# Nanobody design against a methionine sulfoxide reductase

The target is a bacterial peptide-methionine (R)-S-oxide reductase.

Target: MFNRKPIGTTASADATGVYCCSSCSAALFEAHTKFDSGTGYPSFWAAMPERVEERLLTTYGQERTQVRCASCGAHLGHRFADERTPSAVRYCIRDDAIHARKPA

Starting nanobody binder, numbered sequentially like the target: EVQLVESGGGLVQAGGSLRLSCVASGIGSTLDFMAWYRQPPGNERDWVATIIGSFIGYADSVKGRFTVSRDNAKNTLYLQMNSLEPEDTATYYCWDQRKKIWGQGTLVTVSS

Folding the sequences together gives this model.
Amino acid sequence: MFNRKPIGTTASADATGVYCCSSCSAALFEAHTKFDSGTGYPSFWAAMPERVEERLLTTYGQERTQVRCASCGAHLGHRFADERTPSAVRYCIRDDAIHARKPA
Amino acid sequence: EVQLVESGGGLVQAGGSLRLSCVASGIGSTLDFMAWYRQPPGNERDWVATIIGSFIGYADSVKGRFTVSRDNAKNTLYLQMNSLEPEDTATYYCWDQRKKIWGQGTLVTVSS
Repeated sequence: MFNRKPIGTTASADATGVYCCSSCSAALFEAHTKFDSGTGYPSFWAAMPERVEERLLTTYGQERTQVRCASCGAHLGHRFADERTPSAVRYCIRDDAIHARKPA
Repeated sequence: EVQLVESGGGLVQAGGSLRLSCVASGIGSTLDFMAWYRQPPGNERDWVATIIGSFIGYADSVKGRFTVSRDNAKNTLYLQMNSLEPEDTATYYCWDQRKKIWGQGTLVTVSS
């Protein structure tokens, strides 16, 4: 059984890369903030400073926080409240909206 | 308006120690979701450490040598840096995630 980092414990920098926007290659999320949320989507508990825009939207009468690339405006996914994480939020990101970049 | 001001940088010999301070001023400053980043000469800013409430996380490159702490009465975030190496040479910035602001930075130079 591979060990997963439990949500809500001390985060570690086991991975050193970043996740970049598929549309413009801007760095968006540091790998150390990635976790398995159980949703099947790449999930992060924080974005890199200034790299995403968040917009409150109403869809089907519900409010959701859209997350967009700050550089090019591409839709990335949504941010949800999630008390399991250190930040109390989860960025739930489309798999095809980001790609991993290895550290230099 | 909230402002962050770092201080405590300087020139230090390898193996030495420095303590950086990040003082928050202005109405509404709380320091409850803070981070330290550093920018080595000619490079992008790299994550160093994050503090959120009682949670603290460190980059592998500094773990065991650097310690983050917070004094809410002084509105000050600290970075204690021990066993400094030349590779730690950078401008150090504090980041307030709630307010989305950077400090001005403080230069740390570690000589061999």

Target–binder complexes are modeled, and every binding outcome is a prediction drawn from them, not a measurement.

## CDR1 and CDR2 around target W45

The starting binder is the first baseline. Design 1 makes F55L in CDR2, where the phenylalanine rests against target T9, W45 and P86. Predicted affinity falls. The model cannot place this binder reliably; leucine may be a poor substitute for a broad, flat ring.

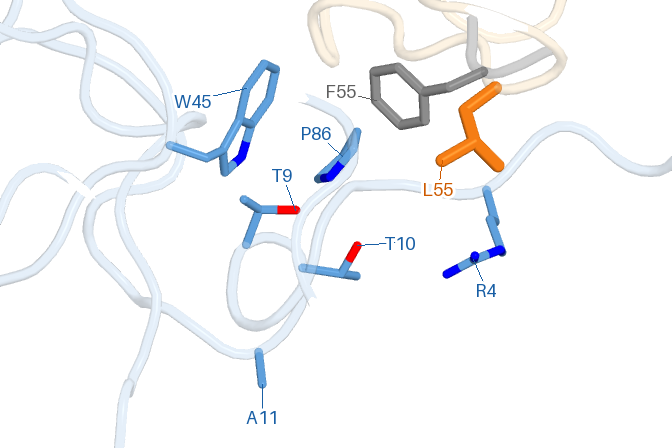
F55L near target T9, W45 and P86, with the old side chain gray, the new one orange and target residues blue. Only one of the repeated predictions is pictured each time, with dashes for its possible hydrogen bonds; a bond that most other predictions lack is treated as absent in the text.

Design 2 combines F33T, I52V and G57S. Binder F33 touches target S87, I52 touches target W45, P86 and S87, and G57 has no stable partner. The calculation disfavors the set. The binder shifts: its T33 meets target W45 and hydrogen-bonds to the P86 backbone, while its V52 reaches target P6, T9, W45 and P86. No single mutation can be blamed.

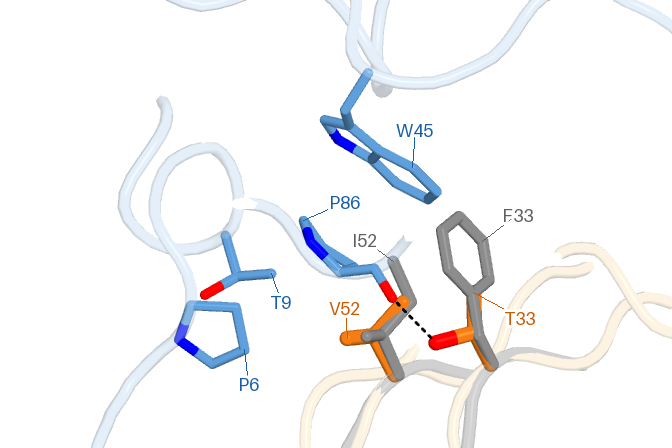
I52V and F33T near target P6, T9, W45 and P86, with the old binder superimposed on the new pose.

Design 3 tries F55Q, again replacing the ring beside target T9, W45 and P86. This is predicted to weaken binding. No dependable arrangement emerges, and a polar amide probably suits this largely nonpolar patch poorly.

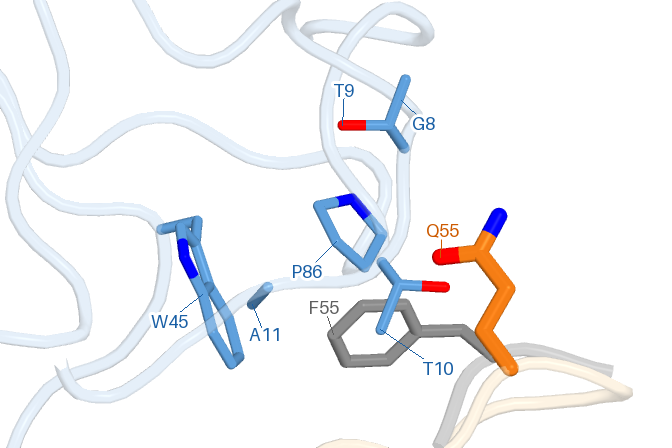
F55Q overlaid on the earlier pose, near target T9, W45 and P86.

Design 4 applies I52H to the side chain touching target W45, P86 and S87. Predicted affinity falls sharply. The binder's placement is uncertain; histidine may be too wide and polar here.

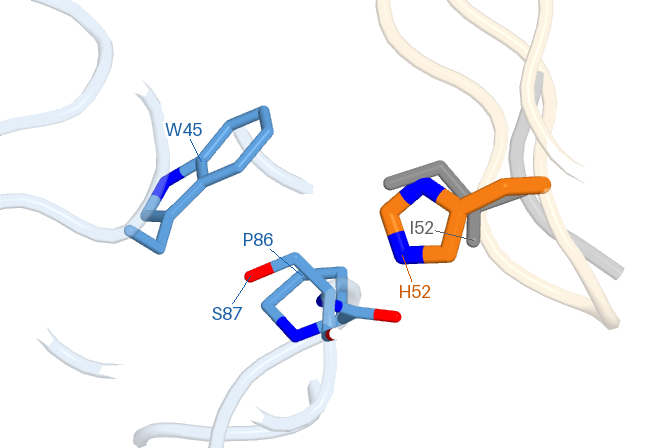
I52H overlaid on the earlier pose, near target W45, P86 and S87.

Design 5 brings together F33N, I52F and F55I, whose original residues collectively cover target T9, W45, P86 and S87. The calculation strongly disfavors it. With no trustworthy complex and several simultaneous changes, the cause stays open.

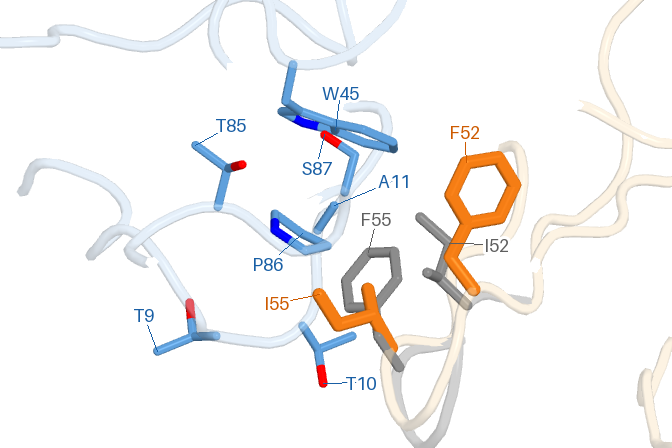
F55I and I52F overlaid on the earlier pose, near target T9, W45, P86 and S87.

Design 6 makes I52V alone, trimming the residue against target W45, P86 and S87. Predicted affinity rises, and this becomes the baseline. Binder V52 keeps only target P86, while binder F33 gains target W45. Removing a methyl group plausibly lets the neighboring ring settle closer.

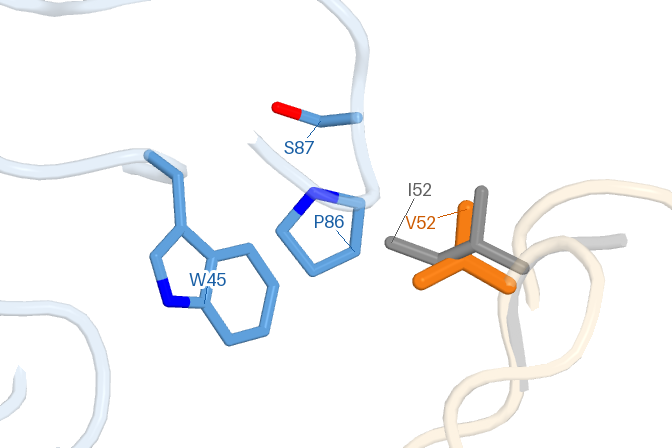
I52V beside target W45, P86 and S87.

Design 7 adds T30S, D32G and G57F, at binder positions lacking steady target contacts. The calculation favors the combination, and all three carry forward. Binder F57 now lies against target T9, H32 and W45. Binder V52 regains target W45, while binder F55 leaves target W45 and P86 to sit by P6 and T9. The added ring is a plausible contributor, since binder S30 and G32 still lack partners, but this design does not isolate it.

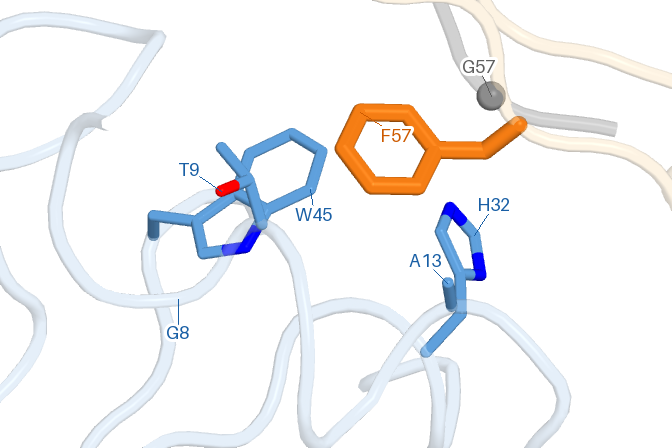
G57F beside target T9, H32 and W45.

## CDR3 and its neighboring loops

Design 8 introduces W95V in CDR3, where tryptophan lies against target P49. Binding is predicted to weaken greatly. The model finds no reliable placement. Proline often stacks well on aromatic rings, and valine offers no comparable surface.

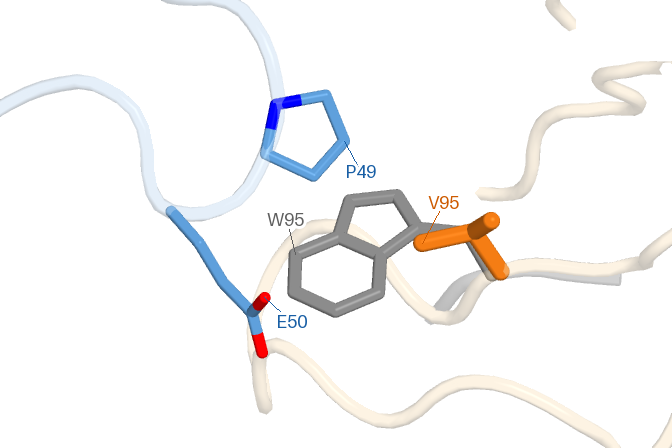
W95V near target P49 and E50.

Design 9 makes F33E, replacing the ring that touches target W45 and S87. Predicted affinity drops steeply. The glutamate keeps target S87 but loses W45, although binder E44 gains a salt bridge to target R51. Trading aromatic packing for a charge beside tryptophan is the likely cost.

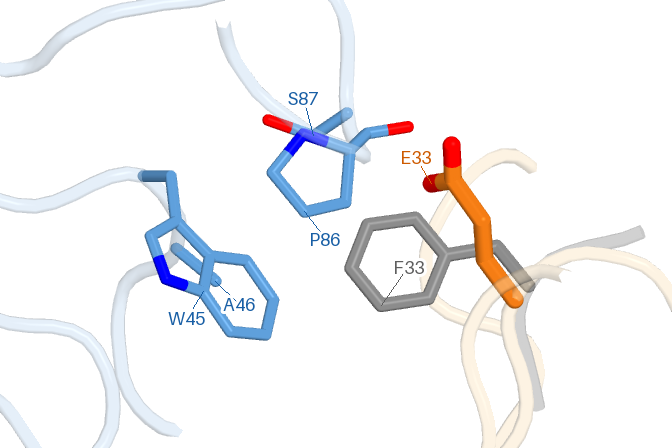
F33E near target W45, P86 and S87.

Design 10 combines F33G, F55Y and F57L. Binder F33 contacts target W45 and S87, F55 contacts target P6 and T9, and F57 contacts target T9, H32 and W45. The set is heavily disfavored by the calculation. Its binding geometry is unresolved; removing two rings may strip too much cover from target W45.

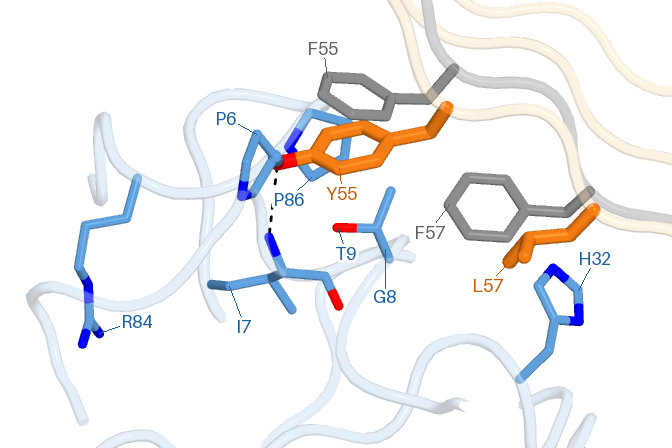
F55Y and F57L near target P6, T9, H32 and P86.

Design 11 tests W95M at the contact with target P49. Predicted affinity falls a long way, and the complex is again uncertain. Methionine is longer than valine and also nonpolar, so the site probably needs tryptophan's broad, rigid face.

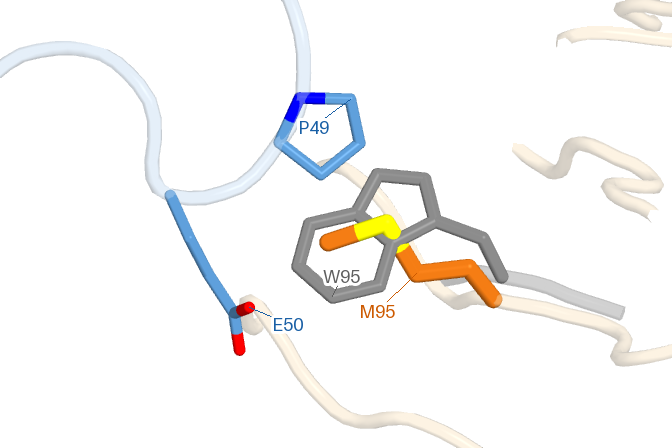
W95M near target P49 and E50.

Design 12 makes Q97R, where glutamine only grazes target A47. The calculation strongly disfavors it. Arginine brushes target A46 and A47, and binder F57 loses target W45. Other contacts appear, including binder F33 with target P86 and binder E44 with target R51. The long, charged side chain may disturb the fit, but these mixed changes do not clearly explain so large a loss.

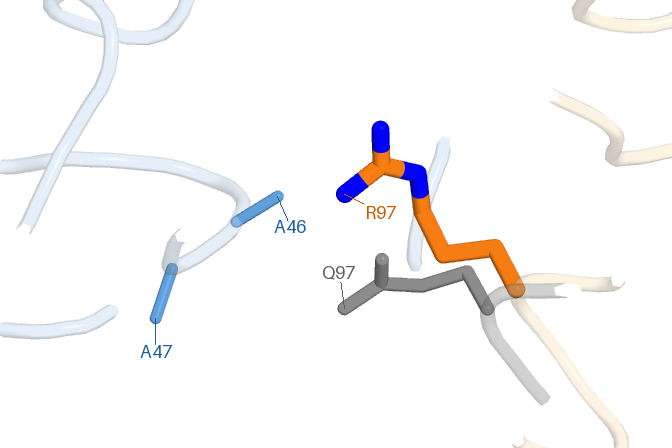
Q97R beside target A46 and A47.

Design 13 joins T50V, F57Y and Y58I. Binder T50 lightly contacts target H32, F57 meets target T9, H32 and W45, and Y58 has no steady partner. Much weaker binding is predicted. Without a credible pose, the effects of removing a hydroxyl at binder position 50, adding one at 57 and changing 58 cannot be separated.

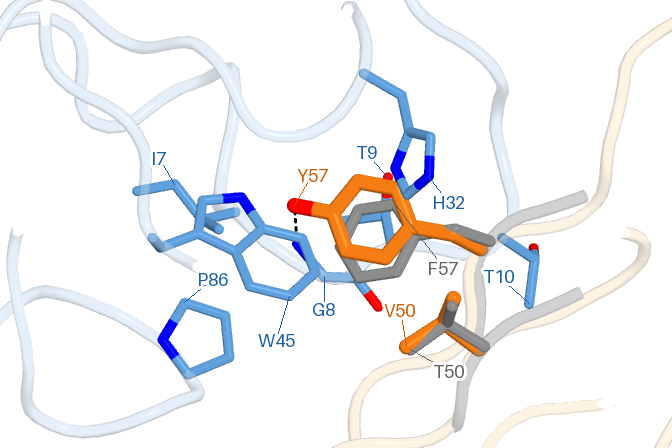
F57Y and T50V near target T9, H32 and W45.

Design 14 carries T50L, F57S and W95N. The original residues respectively skim target H32, cover target T9, H32 and W45, and rest on target P49. Predicted affinity plunges, and the model settles on no convincing complex. Losing binder W95 could suffice, given the single substitutions there.

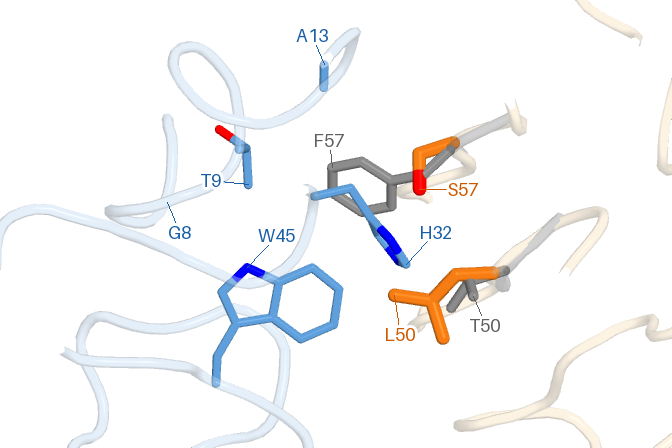
F57S and T50L overlaid on the earlier pose, near target T9, H32 and W45.

Design 15 tries Q97H at the glancing contact with target A47. It is predicted to strengthen binding and becomes the baseline. Histidine only brushes target A46 and A47, as arginine does, so the contacts do not explain the gain. A compact, mostly neutral ring may simply be easier to accommodate.

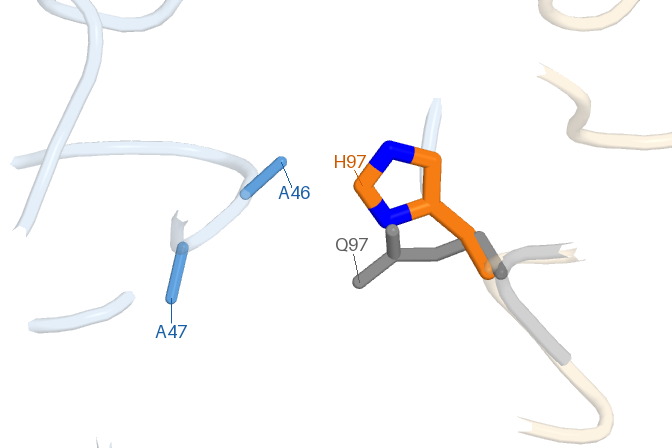
Q97H beside target A46 and A47.

## CDR2 at target T9, H32 and W45

Design 16 combines T50S, V52D and F55Y. In the current baseline, binder T50 hydrogen-bonds to target H32 and touches W45, binder V52 meets target W45 and P86, and binder F55 meets target P6 and T9. The calculation strongly disfavors the set, yielding no secure placement. Burying aspartate against nonpolar rings is a possible cause, though it is not tested alone.

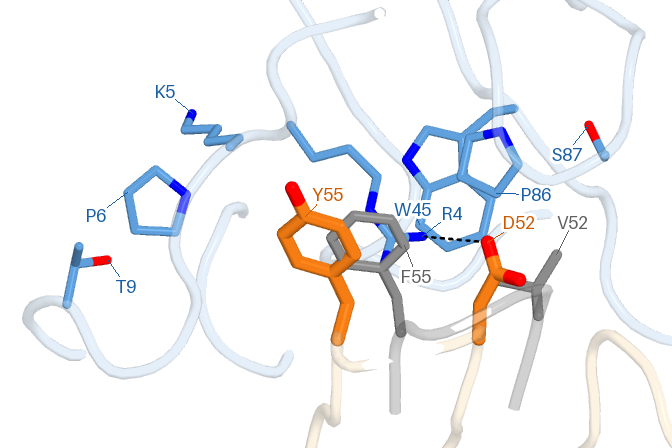
V52D and F55Y near target P6, T9, W45 and P86.

Design 17 makes F57L by itself, replacing the ring against target T9, H32 and W45. Predicted affinity falls. Leucine retains only target W45. Binder T50 also loses its hydrogen bond, and binder V52 and F55 lose target W45 and T9 respectively. The phenylalanine appears to brace its neighbors as well as supply contacts.

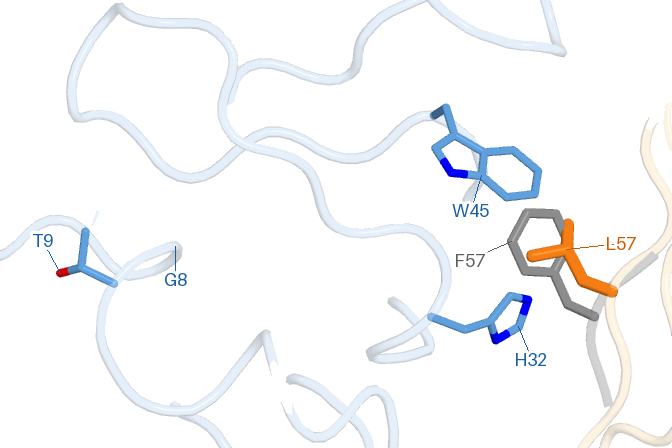
F57L near target T9, H32 and W45.

In design 18, F55G removes the side chain touching target P6 and T9. Binding is predicted to weaken. Glycine holds no steady contact, binder T50 and F57 lose their links to target H32, and binder V52 loses target W45, although binder F57 gains target P86. A missing ring and a more flexible backbone probably loosen CDR2.

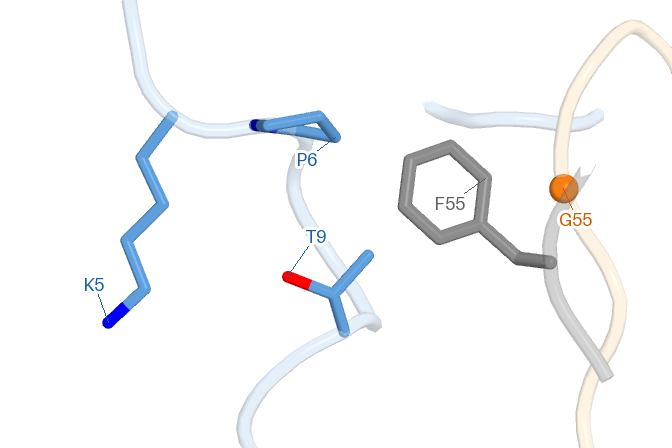
F55G near target K5, P6 and T9.

Design 19 makes T50F, where threonine hydrogen-bonds to target H32 and touches W45. Predicted affinity falls sharply. Phenylalanine touches both target residues, but the hydrogen bond disappears and the binder shifts. The space likely cannot take another large ring without displacement.

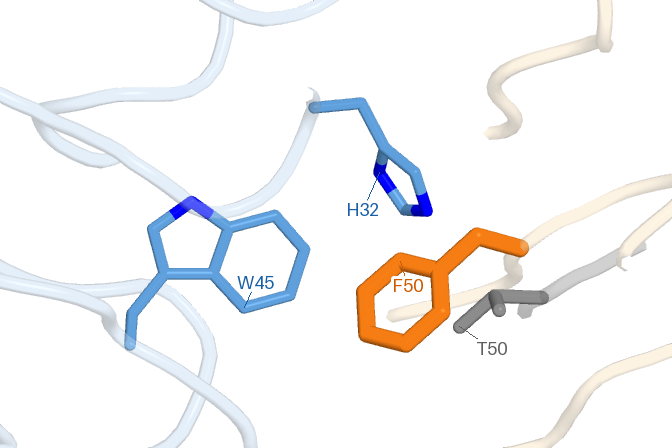
T50F beside target H32 and W45.

## The whole interface

Design 15 is the best overall, carrying T30S, D32G, I52V, G57F and Q97H. Its interface is modeled with confidence, and its predicted affinity is far above that of the start.

Its sequence: EVQLVESGGGLVQAGGSLRLSCVASGIGSSLGFMAWYRQPPGNERDWVATIVGSFIFYADSVKGRFTVSRDNAKNTLYLQMNSLEPEDTATYYCWDHRKKIWGQGTLVTVSS

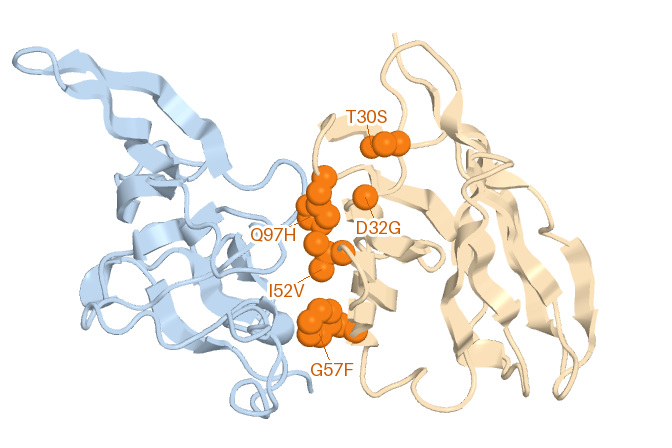
The final complex, with target pale blue, binder pale orange and side chains that differ from the start as orange spheres.

## What this target wants

The predictions favor nonpolar cover around target W45, with size matched to position. On the binder, that means phenylalanine at 33 and 57, a small valine at 52, and phenylalanine at 55 facing target P6 and T9. Threonine at binder position 50 fits among them and hydrogen-bonds to target H32.

Around target P49 and E50, the calculations favor keeping binder W95, accompanied by W102, which hydrogen-bonds to target E50. Histidine is the preferred residue tried at binder position 97, for unclear reasons. Binder Y37 and W47 meet target E30, and salt bridges join binder E44 to target R51 and binder K100 to target E54. These framework and salt-bridge positions, W102 included, are never mutated, so their importance is untested.

The predictions argue against removing the binder's rings at 55, 57 or 95, placing a ring at 50 or 52, or introducing glutamate at 33 or arginine at 97. They favor a close fit among neighboring side chains over added bulk or charge.